# Mutating a minibinder against tRNA-intron lyase

The target is tRNA-intron lyase from a Candidatus Bathyarchaeota archaeon.

Target sequence: MSMKEKKDVFPIKASKNRDEVCVTDKNAIEWLDSKGYGFRFSDNLLILRPFETLYLISQNKLVLYHKSKQLDFHQYLHMLEKEDSNIWLRYLIYKDLRDKGYVVKDGYGFGIDFKVYEIGEYGSKPAKYLVYGVVEGVPLPVTKLYNILKHAYSLRKTLIIATVDRRSEIVYYMLSSLLLGKETEVEQA

Starting binder: MEPIVIRIATPTGDVEDLIIERLGGPPRVAPIDDPDRVLDPRRYEVVFHVDRPPEVRPRSPADLR

In silico complex, binder last:
């Protein structure tokens, strides 16, 4: 049954506790978990990342509370920007990928913004892509690209560079290397 | 769609080709001034663009400090 056919499925209520966005309603947690949103800590607690929270607010699927006061998209974004100057960049990339049907998770460091599942593979296969976001026109040392690529190959993932301009347009590039690719293939054989 | 190839010297003295190619959209031709030149990756940078190919250029002296 399509979720769009039920008029009271949304909004999901979430509460900001310090830096964590918490969801406690069991039905909301099941929906979020099934769609690859957040980290399910228990049957009664799921924690959303900032970019997930922003996206769900923007889709009119989630209402965020802080100290019993509702935060709208711009208020929450403003709070996040004080701690993370790149949150807007990450949100734009996250939104674009989610709008295309991909499941998108935190990249877990090394400067990687996201890991991304191939469409239809969430829950059955590991994430296929690593996504590194850049602002158009901002220089990036070749050594950094090489080191990020080595990291992606060590995890057997495809490295994608997401380039965002001032108009919020996004272009994706694949970065690869024949020599590093051959090393990965030999280890698999 | 023509990928950009950046030929670099690795820390171990090997030569590697980094390949950058746009995913989706119309093909873009990426000029390479000297495709046989092996670059020191510490002295070069890439600038990514939406409406034109990525640029590969020397880093400024201030950035090398």
């Amino acid at each position: 049954m399509s979720m769009k056919e039920k008029k009271d499925v949304f909004p999901i209520k979430a509460s900001k506790n310090r830096d964590e966005v918490c969801v406690t309603d069991k039905n909301a947690i099941e929906w979020l978990d099934s769609k690859g949103y957040g980290f399910r800590f228990s049957d009664n607690l799921l924690i959303l990342r900032p970019f997930e929270t922003l996206y769900l607010i923007s889709q009119n699927k989630l209402v965020l509370y802080h100290k019993s006061k509702q935060l709208d998209f711009h208020q929450y974004l403003h709070m996040l920007e004080k701690e993370d100057s790149n949150i807007w960049l990450r949100y734009l990339i996250y939104k674009d990928l989610r709008d295309k049907g991909y499941v998108v998770k935190d990249g877990y460091g090394f400067g990687i913004d996201f890991k991304v599942y191939e469409i239809g593979e969430y829950g059955s296969k590991p994430a296929k892509y690593l996504v590194y976001g850049v602002v158009e026109g901002v220089p990036l040392p070749v050594t950094k690209l090489y080191n990020i690529l080595k990291h992606a190959y060590s995890l057997r993932k495809t490295l994608i560079i997401a380039t965002v301009d001032r108009r919020s347009e996004i272009v994706y590039y694949m970065l690869s290397s024949l020599l590093l690719g051959k090393e990965t293939e030999v280890e698999q054989a | 769609m023509e990928p950009i190839v950046i030929r670099i010297a690795t820390p171990t003295g090997d030569v590697e080709d980094l390949i950058i190619e746009r995913l989706g959209g119309p093909p873009r031709v990426a000029p390479i001034d000297d495709p046989d030149r092996v670059l020191d990756p510490r002295r070069y940078e890439v600038v990514f663009h939406v409406d034109r190919p990525p640029e590969v250029r020397p880093r400024s002296p201030a950035d090398l400090r």

Every structure and binding effect here is computed, not measured.

## E45W and V47Y

What do two aromatic side chains do in the binder's third strand? They are predicted to be harmless, and the starting design stays the parent. W45 reaches beyond target P139 to L140 and P141, while Y47 adds target V138. Binder R59 loses target P141, however, so gains and losses may cancel.

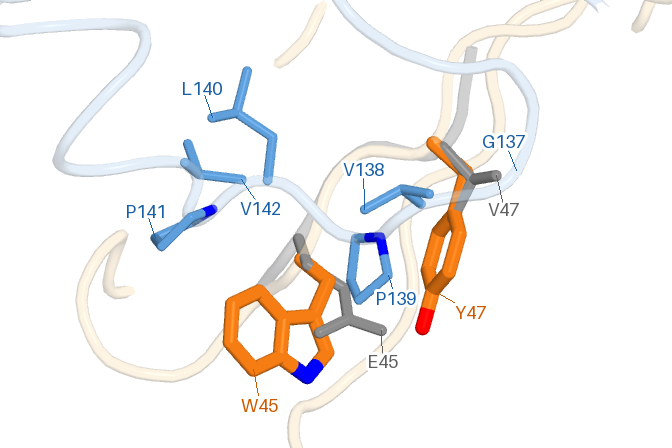
E45W and V47Y beside target G137 to V142, with old side chains gray, new ones orange and target residues blue. Only one of the repeated predictions is pictured each time, with dashes for its possible hydrogen bonds; a bond that most other predictions lack is treated as absent in the text.

## Y44F and E45T

What if that strand loses a tyrosine hydroxyl and a negative charge? No change in binding is predicted, so the parent stands. F44 keeps the backbone hydrogen bond to target V142, which needs no hydroxyl. T45 touches target P139 to P141, as tryptophan did, again without benefit.

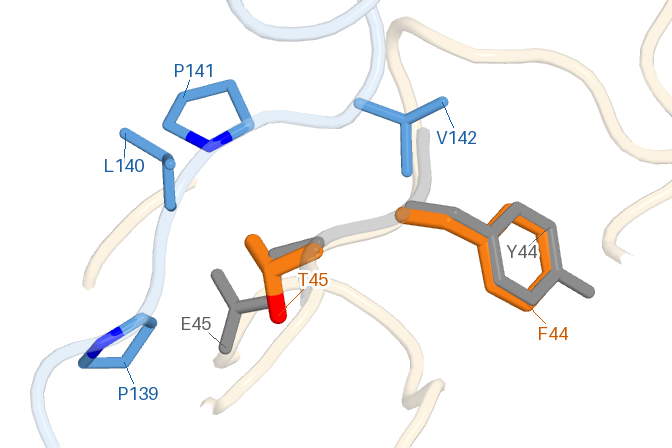
Y44F and E45T near target P139 to V142.

## L23Q

Can the loop after the second strand take a polar residue? L23Q is predicted to be harmless, but is not kept. Glutamine retains the backbone bond to target Y172 and contact with Y173. It gives up leucine's contact with target M174, which appears dispensable.

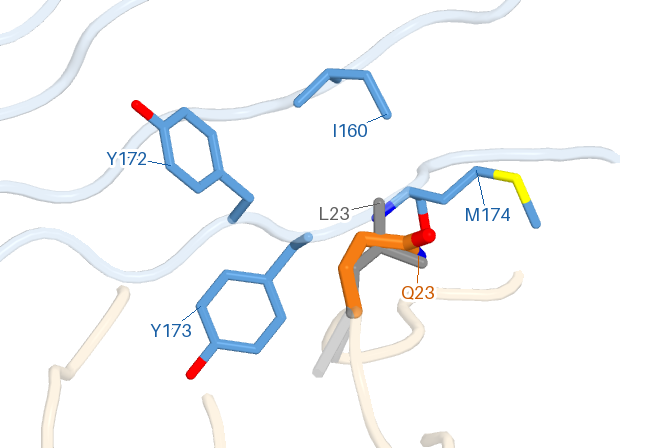
L23Q with target I160, Y172, Y173 and M174.

## E21D and P41K

How about a shorter acid in the second strand and a lysine in the loop before the third? Predicted binding is about the same, and the parent remains. D21 still bonds to target M174 through its backbone. K41 preserves proline's contacts with target V142 and T143 and extends to Y146, so the rigid ring seems unnecessary.

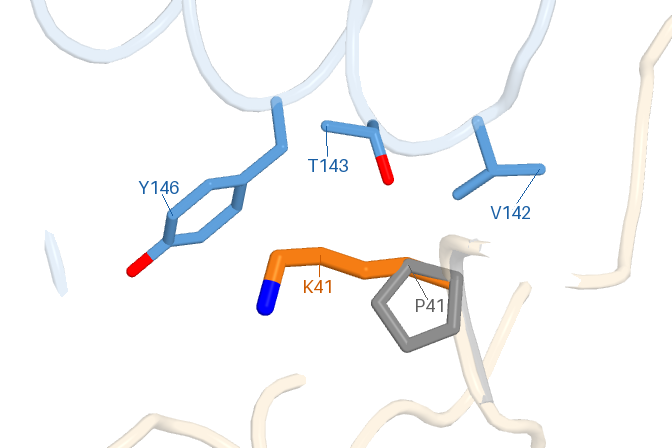
P41K beside target V142, T143 and Y146.

## H49Y

Does a larger ring matter just past the third strand? H49Y is predicted to boost binding, and this mutant becomes the parent. Like histidine, tyrosine lies against target E136 and hydrogen-bonds to target Y173 through its backbone. Next door, binder V50 trades packing against target E136 for E169. The loop may settle more favorably, though the contacts offer no clear explanation.

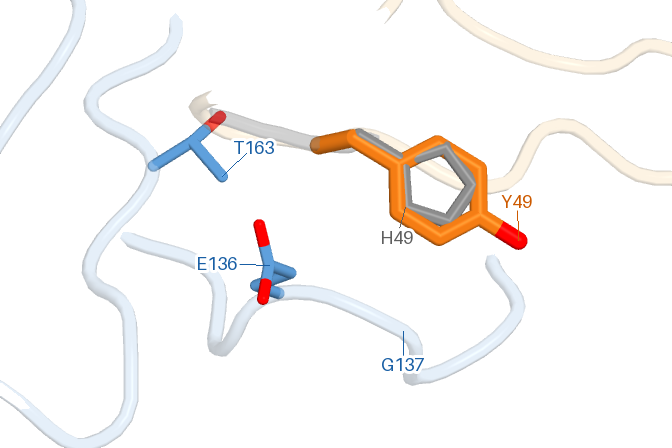
H49Y with target E136, G137 and T163.

## I19L and D33P

What follows from a leucine in the second strand and a proline in a loop? The pair is predicted to boost binding greatly, and both mutations enter the parent. Residue 19 keeps its backbone bond to target S176, and residue 33 has no lasting target contact before or after.

The gains lie elsewhere: binder R7 meets target L180, binder D14 meets target L179, and binder V15 forms a backbone bond with target L180. Proline may stiffen the binder, or leucine may help the strand align, but neither mutation can be credited alone.

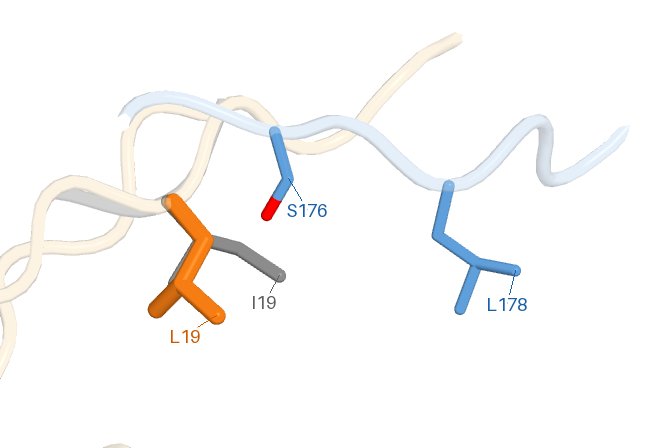
I19L near target S176 and L178.

## E21V and Y49H

What happens when histidine returns at loop position 49 and valine enters the second strand? The combination is predicted to be harmless and is set aside. V21 maintains the backbone bond to target M174, while H49 loses tyrosine's contact with target E136. Tyrosine's earlier advantage may depend on context, or valine, which favors strands, may compensate.

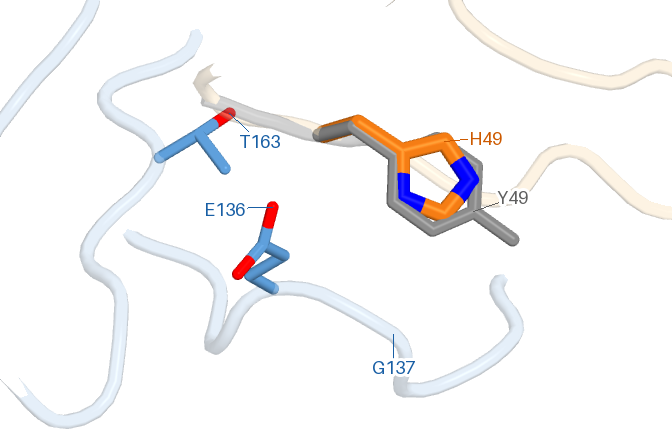
Y49H with target E136, G137 and T163.

## D17Q

Can a longer, neutral side chain replace this second-strand aspartate? D17Q is predicted to diminish binding, so D17 stays. The backbone bond to target L178 survives, but packing shifts from target L180 to L178. Binder R7, T10 and D14 also lose contacts with target L180, Y146 and L179, respectively. Aspartate's size or charge may help position the binder's first two strands.

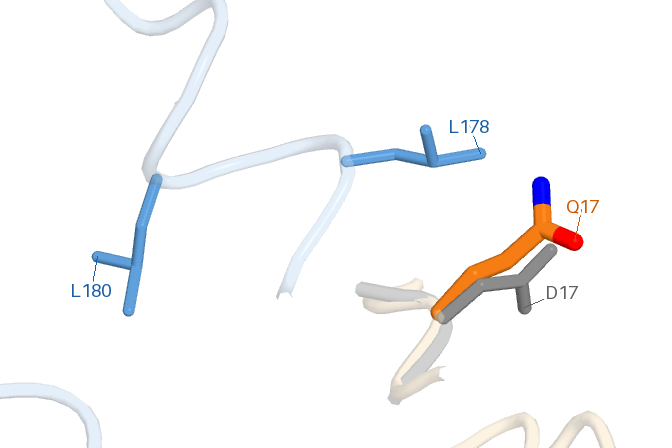
D17Q beside target L178 and L180.

## G13K and V15A

What about adding lysine and trimming valine early in the second strand? This mutant is predicted to be very harmful and is dropped. In the parent, G13 only grazes target G181 to E183, while V15 makes backbone bonds to target L180 and G181.

The mutant cannot be placed reliably on the target, so its contacts are unknown. Glycine permits backbone angles that lysine resists, and alanine favors strands less than valine does; either could matter.

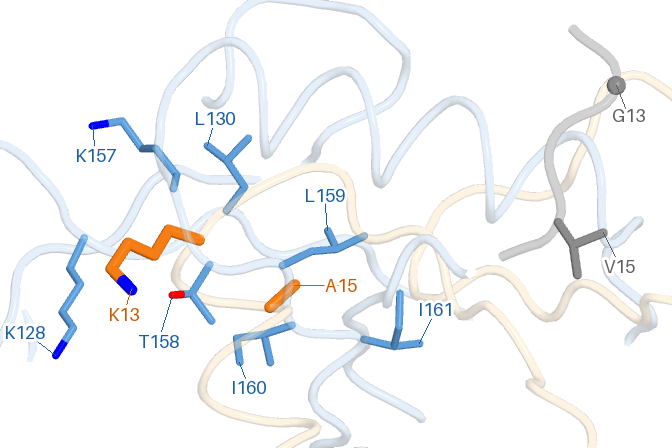
G13K and V15A laid onto the parent's pose, with target K128, L130 and K157 to I161.

## D17F and E21Y

Do aromatic rings suit the second strand? Together these are predicted to diminish binding, and the parent is retained. F17 touches target L178 as well as L180, and Y21 adds packing against target M174, but binder R7 again loses target L180. More hydrophobic contact is evidently not enough. The D17Q result casts suspicion on position 17 without clearing Y21.

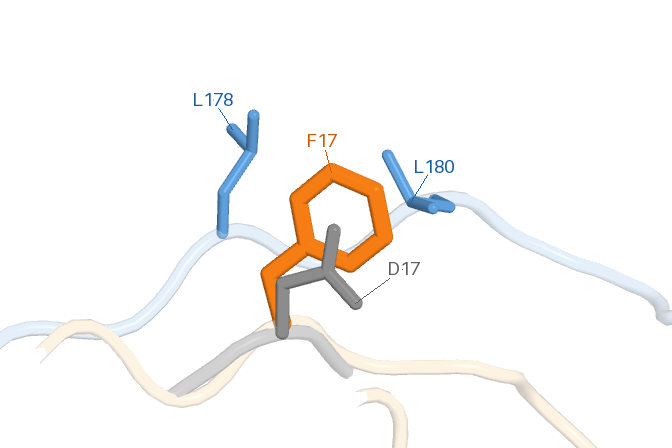
D17F beside target L178 and L180.

## E16D and L19R

How does the same strand take a shorter acid and an arginine? Both together are predicted to be harmless, though neither is adopted. D16 keeps glutamate's hydrogen bonds to target Y146 and S177 and adds bonds to the backbone of target L178 and L179. R19 still pairs with target S176.

The contacts gained with I19L and D33P disappear. The new bonds may offset that loss, or those contacts may not explain the earlier boost.

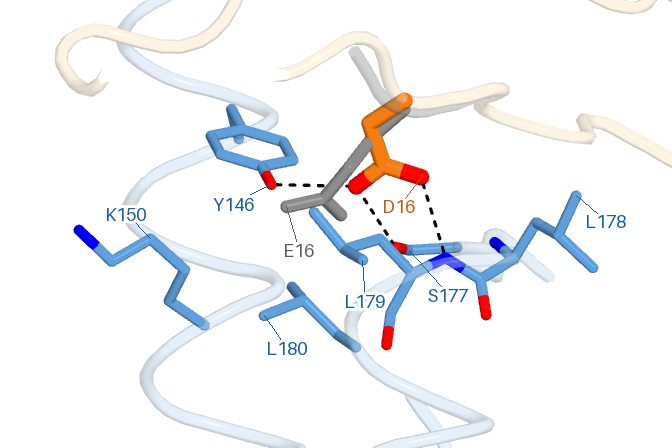
E16D among target Y146, K150 and S177 to L180.

## D14Y and V15A

What if the second-strand alanine comes with tyrosine at 14? The predicted effect is neutral, leaving the parent in place. Y14 gives up aspartate's salt bridge to target K182 and its contact with L179. A15 still touches target L180 but loses valine's backbone bonds. Since V15A is tolerated here, G13K is the likelier culprit in the earlier pair, though it is never tested alone.

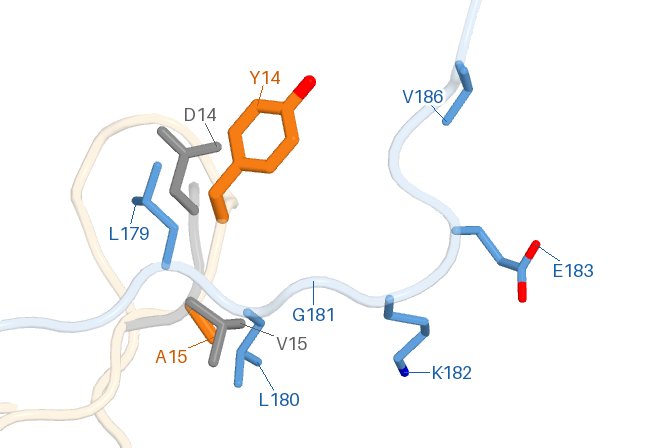
D14Y and V15A near target L179 to E183 and V186.

## R59N

Does the binder's tail need this long, charged side chain? R59N is predicted to be harmless and is not carried forward. Arginine rests against target P141, whereas the shorter asparagine makes no consistent contact. That interaction probably contributes little.

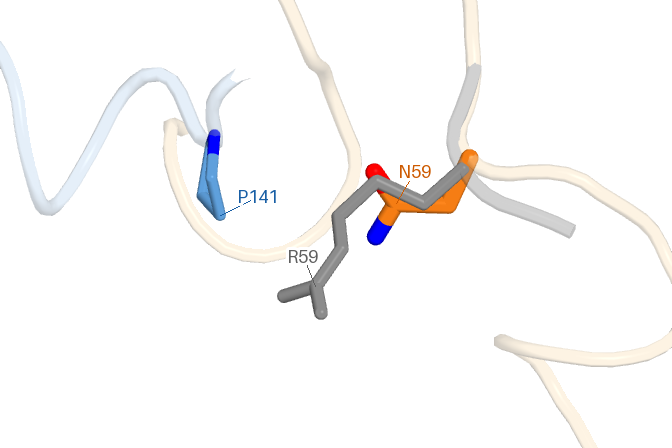
R59N near target P141.

## R42V

Can a small hydrophobe replace arginine in the loop before the third strand? Binding is predicted to hold level, and the parent is unchanged. Valine touches target T143 just as arginine does, suggesting that this contact needs neither length nor charge.

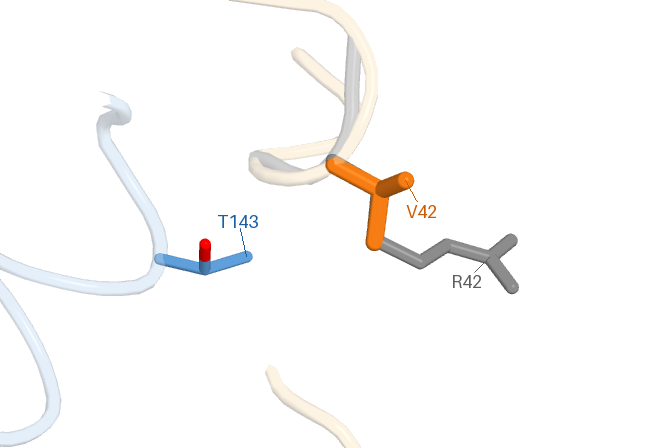
R42V beside target T143.

## D17Y and P54A

What comes of tyrosine in the second strand and alanine in the final loop? The pair is predicted to be harmful and is discarded. A54 preserves proline's contact with target Y173. Y17 keeps the backbone bond to target L178 but loses L180, as does binder R7. This fits a preference for aspartate at 17, although P54A may contribute.

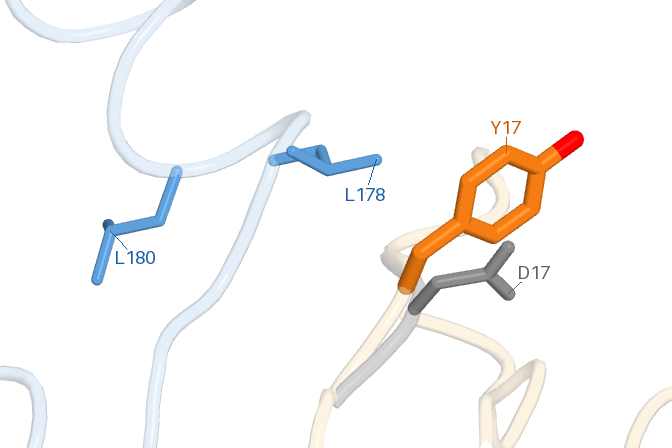
D17Y beside target L178 and L180.

## The resulting design

The best design carries I19L, D33P and H49Y. It is predicted to bind far better than the starting design, with a confidently modelled interface.

Final binder: MEPIVIRIATPTGDVEDLLIERLGGPPRVAPIPDPDRVLDPRRYEVVFYVDRPPEVRPRSPADLR

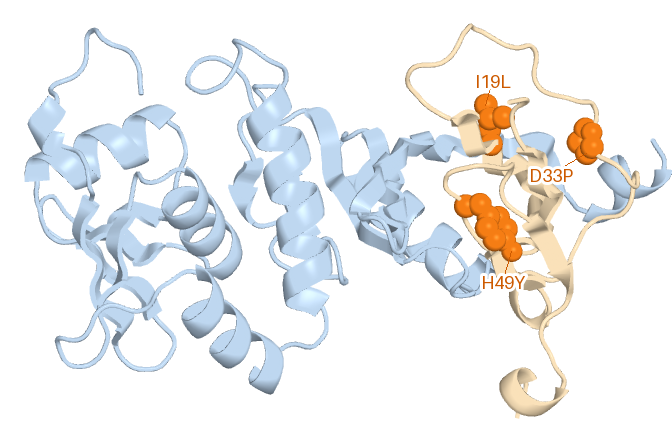
The final complex, with the target pale blue, the binder pale orange and the changed side chains as orange spheres.

## What this target wants

The predictions favor backbone pairing along two target segments: binder residues 15 to 23 follow target Y172 to G181, and binder residues 41 to 48 follow target G137 to T143. Binder F48 sits among target V134, L145, I161, T163 and Y173. A large hydrophobe looks suitable there, although no mutant tests it.

They also favor aspartate at binder position 17, glycine at 13, and the L19 and P33 pair, with weaker support for tyrosine at 49. Either acid at binder position 16 can hydrogen-bond to target Y146 and S177. Binder positions 23, 41, 42, 45 and 59 accept quite different side chains.

The changes to avoid, by these predictions, are larger neutral residues at binder position 17 and G13K combined with V15A. Extra aromatic contact near target P139 brings no predicted gain.